# Mutating a minibinder against an anti-sigma factor from Actinomycetota

Target sequence: MISMVGAGSERDARASIELQPQDEAGNWPMQVLVRGLEPSRDRDDFYELWLTRDGRTIASCGRFIVAGGLTTVQLSVPYGLRRYDGWVVTRAGSDEILLTTS

Starting binder: DYKDNAELLFKYEKILKGDDPKIPILDIYEIRKLKEFEDGKDVYNLEVIRQVGKTLSSHIYEFDTFEDALEKALKLIN

Backbone model:
């Protein structure tokens, strides 16, 4: 389980990532639990999970919508995860890091 | 970087009716050309998104060619 903590304007936000076994396609399925982010206004007001390396936001892991309370997200990614050193969450239209692994 | 180097090549959206007619299912299929992080080679990512009400799932596939990404997308669309 990978824990994320709030950064920037969303300091009380929290998330967890549970990686699942690699599937037949070679993808890494994962369940992401998120709380404390501002609710999305519509489907274009999404959040995005990213893999990072050396402080750079590198690879998208997918988009999700937040409605309030606990949000559960299923994602699946094709990347060699060992090539990255962290995870962040951003909001559509902004480069602000809202959640990060430290 | 994804934001500066991604080129959208294909997008298809469809709306489906699920078990609850008040909650439509939205499927989104997007293919982007990107530079692979370590070697800079062109890769093609298919992102498949399903939204049911407030629940969303996303599946990203990576291919060496646009044609392979499109073939996968068309199989999933149909």
């Amino acid at each position: 389980m990978i824990s994320m903590v709030g950064a920037g304007s969303e300091r009380d936000a929290r998330a967890s990532i549970e990686l699942q076994p690699q599937d037949e396609a070679g993808n890494w399925p994962m369940q992401v639990l998120v709380r404390g982010l501002e609710p999305s206004r519509d489907r274009d007001d999404f959040y995005e999970l990213w893999l990072t390396r050396d402080g750079r936001t590198i690879a998208s892991c997918g988009r999700f919508i937040v409605a309030g309370g606990l949000t559960t997200v299923q994602l699946s990614v094709p990347y060699g995860l060992r090539r990255y050193d962290g995870w962040v969450v951003t909001r559509a239209g902004s480069d602000e890091i809202l959640l990060t692994t430290s | 970087d994804y934001k500066d180097n991604a080129e959208l090549l294909f997008k298809y959206e469809k709306i489906l009716k699920g078990d609850d007619p008040k909650i439509p299912i939205l499927d989104i299929y997007e293919i982007r050309k990107l530079k692979e992080f370590e070697d800079g080679k062109d890769v093609y990512n298919l992102e498949v998104i399903r939204q049911v009400g407030k629940t969303l799932s996303s599946h990203i596939y990576e291919f060496d060619t646009f044609e392979d990404a499109l073939e996968k997308a068309l199989k999933l669309i149909n």

All structures and binding effects described here were predicted by computer, not measured.

## Step 1: aspartate in place of Glu36, alanine in place of His59

These two binder mutations were expected to enhance affinity, and the variant became the current lead. Asp36 kept the salt bridge to the target's Arg83. His59 had rested against the target's Ser76, which alanine only grazed, while the binder's Tyr61 gained contact with the target's Asn27. Removing histidine may have let this strand settle closer, but neither mutation was tested alone.

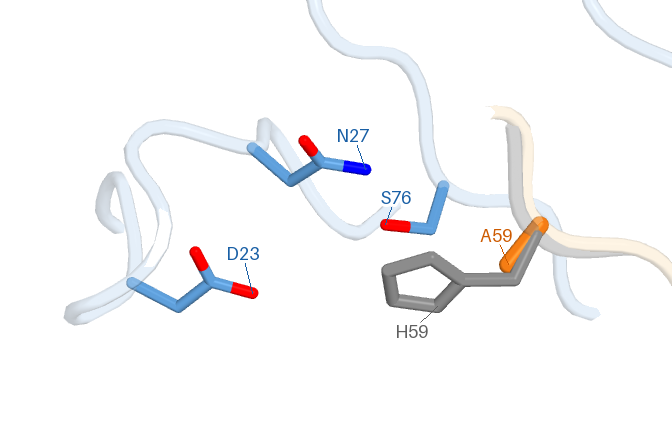
Alanine in place of His59 near the target's Asp23, Asn27 and Ser76, with old side chains gray, new ones orange and target residues blue. The close-ups each come from a single predicted structure, whose polar contacts are dashed; the description keeps to bonds found in a majority of the models.

## Step 2: leucine in place of Phe37, aspartate in place of Glu38, leucine in place of Tyr61

The combination was expected to reduce affinity. Leu37 lacked phenylalanine's contact with the target's Arg83, and Leu61 scarcely reached the target's Asn27. Asp38 added a salt bridge to the target's Arg53, apparently too little to offset losing the aromatic rings.

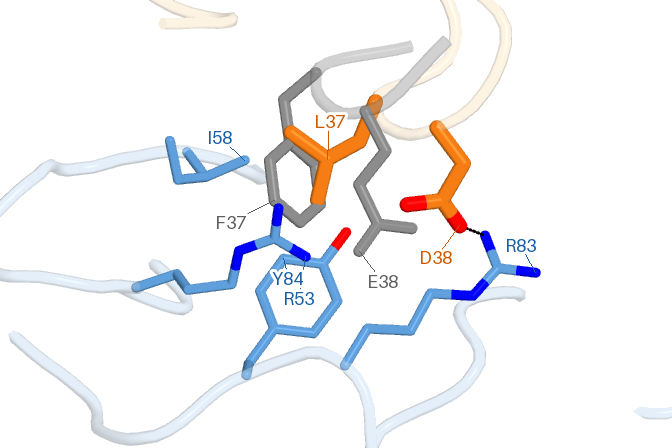
Leucine in place of Phe37 and aspartate in place of Glu38, with the target's Arg53, Ile58, Arg83 and Tyr84.

## Step 3: phenylalanine in place of Tyr29

Predicted affinity was essentially unchanged, and the current lead stayed. Neither ring, on the binder's second strand, made lasting contact with the target, so the hydroxyl probably had no interface role.

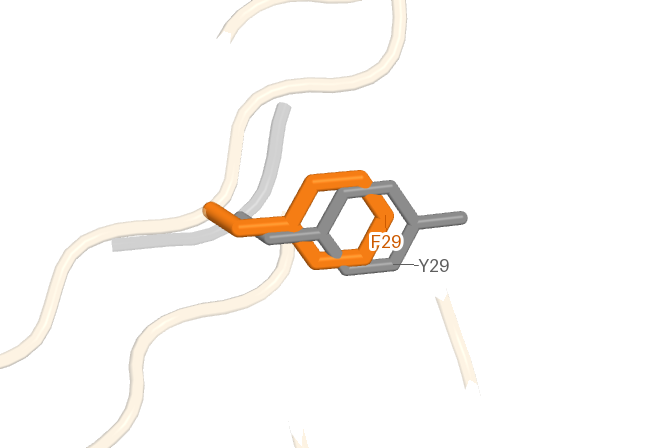
Phenylalanine in place of Tyr29, with no target residue close enough to draw.

## Step 4: tryptophan in place of Leu26, glutamine in place of Asp36, arginine in place of Tyr61

Reduced affinity was expected, and the mutations were dropped. Despite their size, Trp26 and Arg61 only brushed the target's Arg43 and Asn27, respectively, where the old side chains had packed. Neutral Gln36 gave up the salt bridge to the target's Arg83. Any of these losses could have contributed.

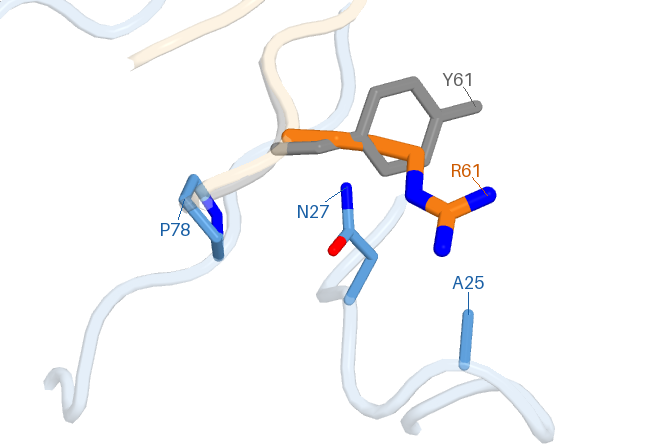
Arginine in place of Tyr61, with the target's Ala25, Asn27 and Pro78.

## Step 5: alanine in place of Tyr12, glycine in place of Ser57, glutamine in place of Glu62

This variant was expected to enhance affinity and took over as the current lead. Position 12 made no stable contact before or after, and Gln62 lay against the target's Pro78 as glutamate had. Gly57 gave up most of serine's contact with the target's Gln74, but its neighbours gained: Leu56 reached the target's Arg43, and Ser58 hydrogen-bonded to the backbone of the target's Arg63. Glycine may have let the fourth strand fit more snugly, though its effect was not isolated.

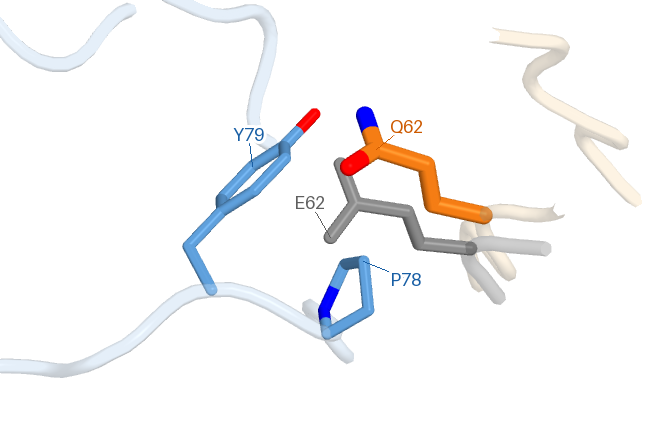
Glutamine in place of Glu62, with the target's Pro78 and Tyr79.

## Step 6: arginine in place of Glu30, arginine in place of Gln51, phenylalanine in place of Leu56

Together these were expected to reduce affinity sharply. Arg30 put a positive charge beside the target's Arg63, replacing a salt bridge, and the binder's Glu47 lost its own bridge to that residue. Positions 51 and 56 both lost contact with the target's Arg43. Arginines seemed poorly suited to this already positive patch.

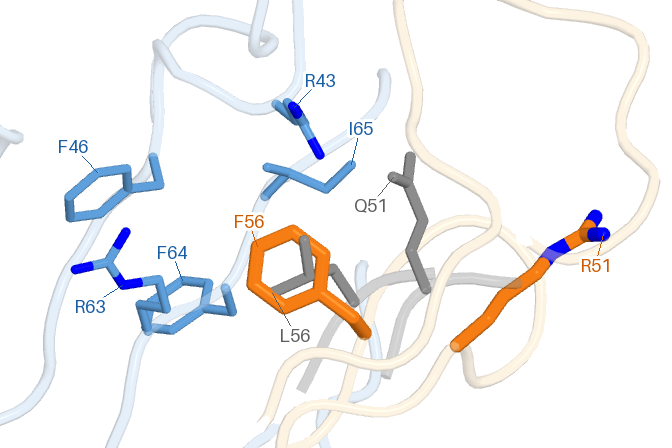
Phenylalanine in place of Leu56 and arginine in place of Gln51, near the target's Arg43, Arg63, Phe64 and Ile65.

## Step 7: phenylalanine in place of Leu56

Alone, this mutation was expected to reduce affinity, though less than the preceding trio. The ring still touched the target's Arg63, Phe64 and Ile65 but missed Arg43, and the binder's Ser58 lost its hydrogen bond to the Arg63 backbone. Leucine's shape apparently fitted better.

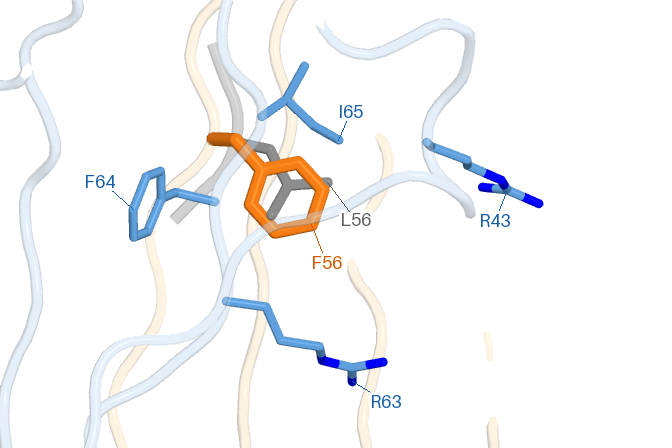
Phenylalanine in place of Leu56, with the target's Arg43, Arg63, Phe64 and Ile65.

## Step 8: glutamate in place of Lys54

The charge reversal left expected affinity about level and was not adopted. Both side chains leaned from a binder loop onto the target's Ala67, a contact that should care little about charge.

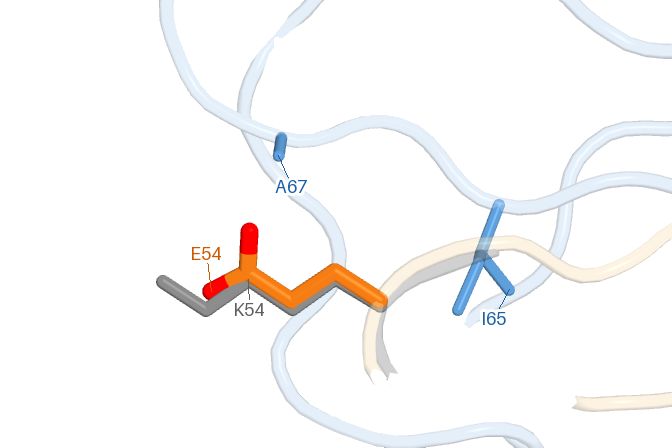
Glutamate in place of Lys54, with the target's Ile65 and Ala67.

## Step 9: histidine in place of Arg32, alanine in place of Glu47, isoleucine in place of Leu56

This set was expected to reduce affinity. His32 removed a positive charge from beside the target's Arg63, but Ala47 forfeited both a salt bridge and a hydrogen bond there. Ile56 held the target's Phe64 and Ile65 while losing Arg43 and Arg63. Those losses probably outweighed any relief from repulsion.

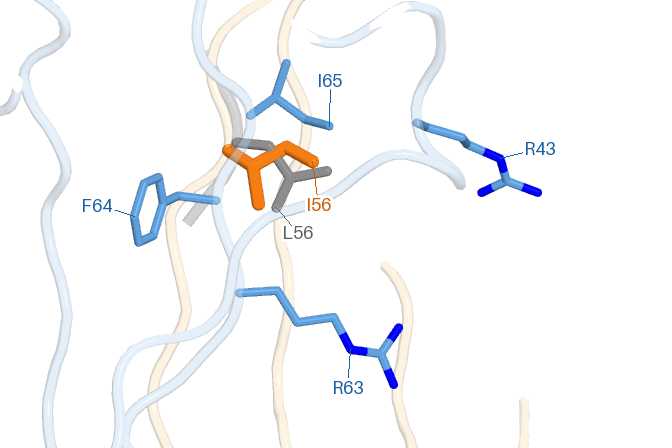
Isoleucine in place of Leu56, with the target's Arg43, Arg63, Phe64 and Ile65.

## Step 10: isoleucine in place of Asp36

No appreciable shift in affinity was expected, so aspartate stayed. In the current lead Asp36 only skimmed the target's Arg83, as did isoleucine. The binder's Glu38 lost its salt bridge to Arg83 without evident cost, suggesting that charge pairing there mattered little.

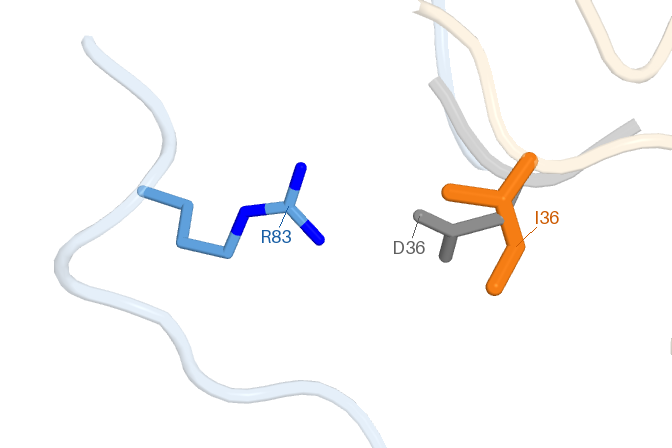
Isoleucine in place of Asp36, with the target's Arg83.

## Step 11: alanine in place of Arg32, tyrosine in place of Phe37, proline in place of Leu56

The prediction was for reduced affinity. Tyr37 kept contact with the target's Ile58, and Ala32 removed the like charge near the target's Arg63. Pro56 made a backbone hydrogen bond to the target's Gln74 but surrendered all of leucine's packing, the likeliest cost.

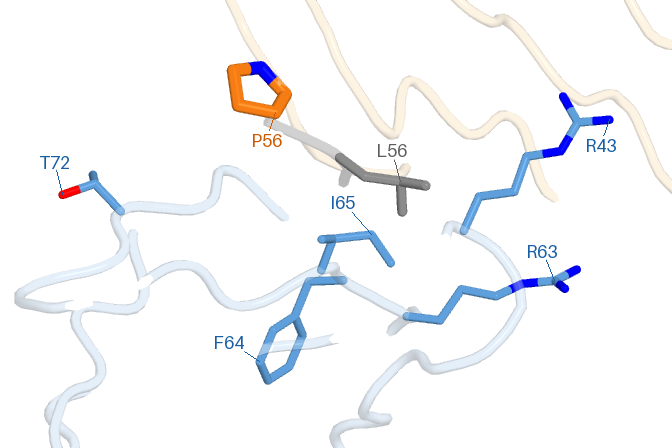
Proline in place of Leu56, with the target's Arg43, Arg63, Phe64, Ile65 and Thr72.

## Step 12: aspartate in place of Phe37, alanine in place of Ile60, glutamate in place of Tyr61

These mutations were expected to reduce affinity severely. No reliable bound arrangement emerged, so new contacts could not be read. Phe37 had covered the target's Ile58, Ile60 its Ser60, Cys61, Gly62 and Pro78, and Tyr61 its Asn27. Removing so much nonpolar surface at once may have left too little to anchor the binder.

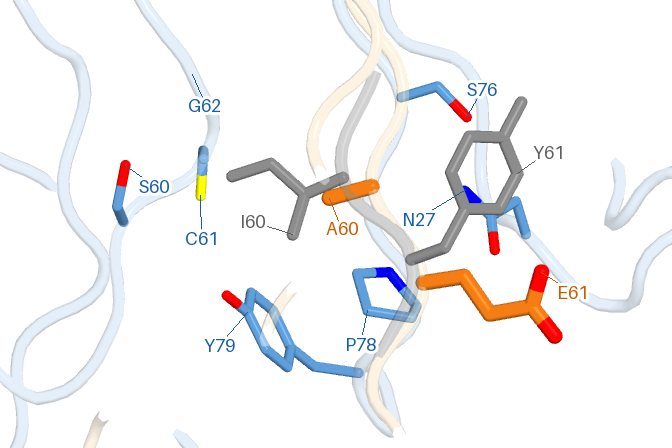
Alanine in place of Ile60 and glutamate in place of Tyr61, overlaid on the earlier design's pose near the target's Asn27, Cys61 and Pro78.

## Step 13: leucine in place of Asn45

This single mutation was expected to enhance affinity, making the variant the current lead. On the binder's third strand, asparagine had hydrogen-bonded to the target's Tyr79, whereas leucine packed against it. Covering an aromatic ring was plausibly worth more than a bond that water could also supply.

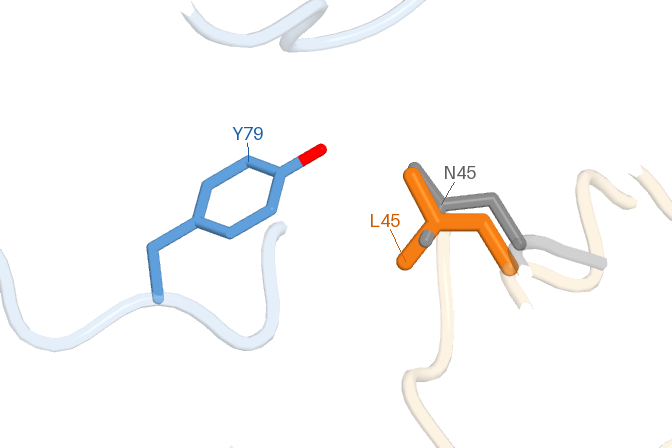
Leucine in place of Asn45, with the target's Tyr79.

## Step 14: glutamate in place of Ile28, arginine in place of Phe37, lysine in place of Ile60

A steep reduction in affinity was expected. Glu28 gained a salt bridge to the target's Arg43, but Arg37 abandoned phenylalanine's packing and sat near the target's like-charged Arg56. Lys60 kept isoleucine's contacts, although a charge may have been costly in that largely nonpolar site.

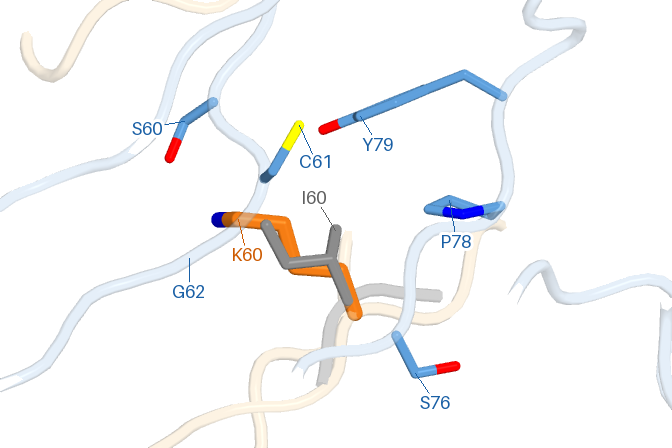
Lysine in place of Ile60, with the target's Ser60, Cys61, Ser76 and Pro78.

## Step 15: leucine in place of Tyr2, methionine in place of Phe37, phenylalanine in place of Leu56

The three were expected to reduce affinity greatly. Leu2 left the target's Trp50 for its Ile58 and Ala59, while Met37 kept phenylalanine's partners. Phe56 again missed the target's Arg43. The drop exceeded that for Phe56 alone in the earlier lead, so losing the aromatic rings may have added to it.

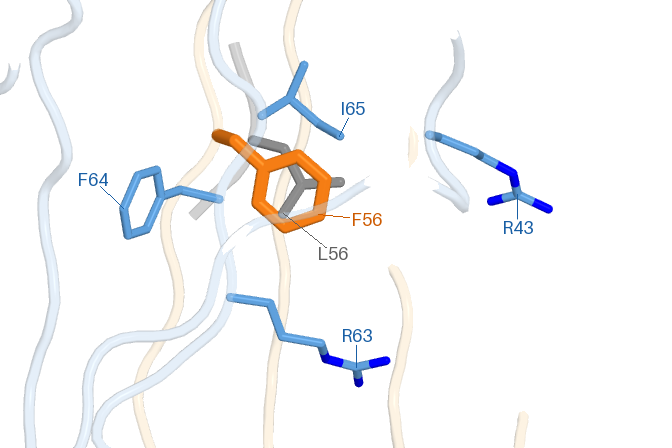
Phenylalanine in place of Leu56, near the target's Arg43, Arg63, Phe64 and Ile65.

## Step 16: aspartate in place of Phe37, methionine in place of Thr55, serine in place of Tyr61

Here the expectation was reduced affinity. Asp37 formed a salt bridge with the target's Arg83 and a hydrogen bond with its Tyr84, but lost Arg53. Met55, like threonine, hardly met the target's Ile65. Ser61 withdrew from the target's Asn27, and the binder's Ile60 lost its backbone hydrogen bond there. Polar gains apparently could not replace ring packing.

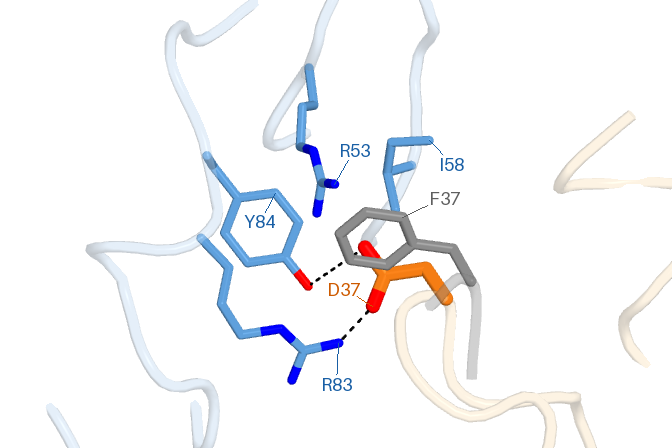
Aspartate in place of Phe37, with the target's Arg53, Ile58, Arg83 and Tyr84.

## Step 17: phenylalanine in place of Leu56, arginine in place of Ala59, glutamine in place of Tyr61

This variant was expected to reduce affinity substantially, even though Arg59 gained a salt bridge to the target's Asp23 and a hydrogen bond to its Ser76. Phe56 lost the target's Arg43 and Arg63, and Gln61 lost its Asn27. The fourth strand as a whole seemed to fit less well.

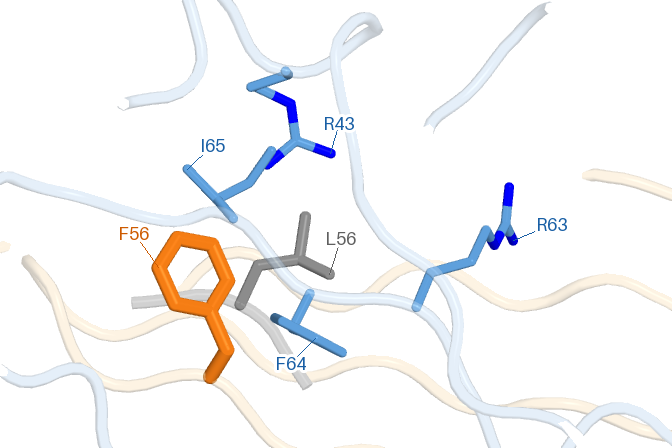
Phenylalanine in place of Leu56, beside the target's Arg43, Arg63, Phe64 and Ile65.

## Step 18: tyrosine in place of Gln51, tryptophan in place of Ser58

A large reduction in affinity was expected, and the complex could not be modelled with confidence. Gln51 had touched the target's Arg43, and Ser58 had hydrogen-bonded to the backbones of its Arg63 and Ser76. Tryptophan may have been too bulky where the strands paired, though tyrosine could also have contributed.

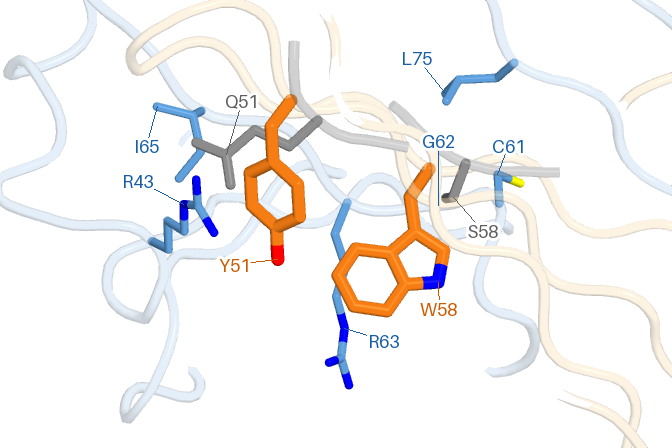
Tryptophan in place of Ser58 and tyrosine in place of Gln51, near the target's Arg43, Gly62, Arg63 and Leu75.

## Step 19: valine in place of Phe37

Valine was expected to reduce affinity and was not kept. It touched the target's Ile58 but fell short of Arg53, Arg83 and Tyr84, suggesting that this loop position needed reach as well as hydrophobicity.

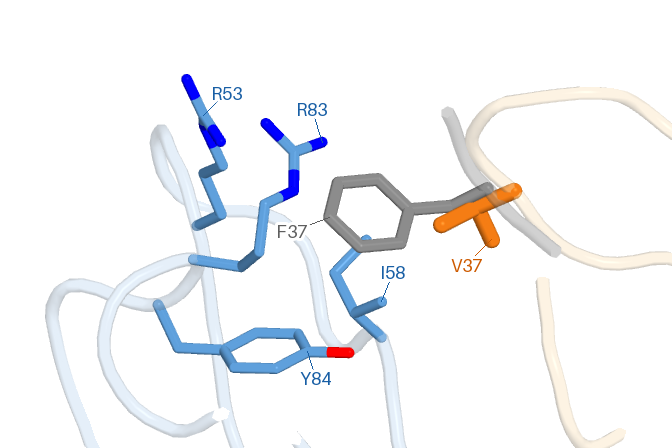
Valine in place of Phe37, with the target's Arg53, Ile58, Arg83 and Tyr84.

## What the target wants from a binder

The best design was the lead from step 13, carrying Ala12, Asp36, Leu45, Gly57, Ala59 and Gln62. Its interface was confidently modelled, and it was expected to enhance affinity greatly over the starting binder.

Final binder: DYKDNAELLFKAEKILKGDDPKIPILDIYEIRKLKDFEDGKDVYLLEVIRQVGKTLGSAIYQFDTFEDALEKALKLIN

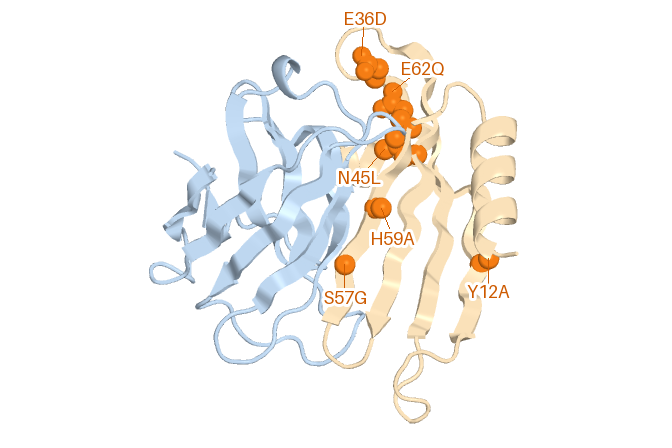
The final complex, with the target pale blue, the binder pale orange and mutated side chains as orange spheres.

The predictions favored a fourth binder strand paired with the target's backbone at Ser76. Along it, they favored Leu56 against the target's Arg43 and Arg63 to Ile65, small residues at 57 to 59, nonpolar Ile60 beside the target's Pro78, and Tyr61 against its Asn27. Elsewhere, they favored Phe37 spanning the target's Arg53, Ile58, Arg83 and Tyr84, Leu45 on its Tyr79, and acidic Glu30 and Glu47 facing its Arg63. The evidence was cleanest at binder positions 37, 45 and 56, which were mutated singly, while 29, 36 and 54 tolerated the substitutions tried alone.

The predictions argued against reshaping Leu56 or shrinking Phe37 and, less directly, against bulk at 58, added positive charge near the target's arginines, and trading close packing for new salt bridges.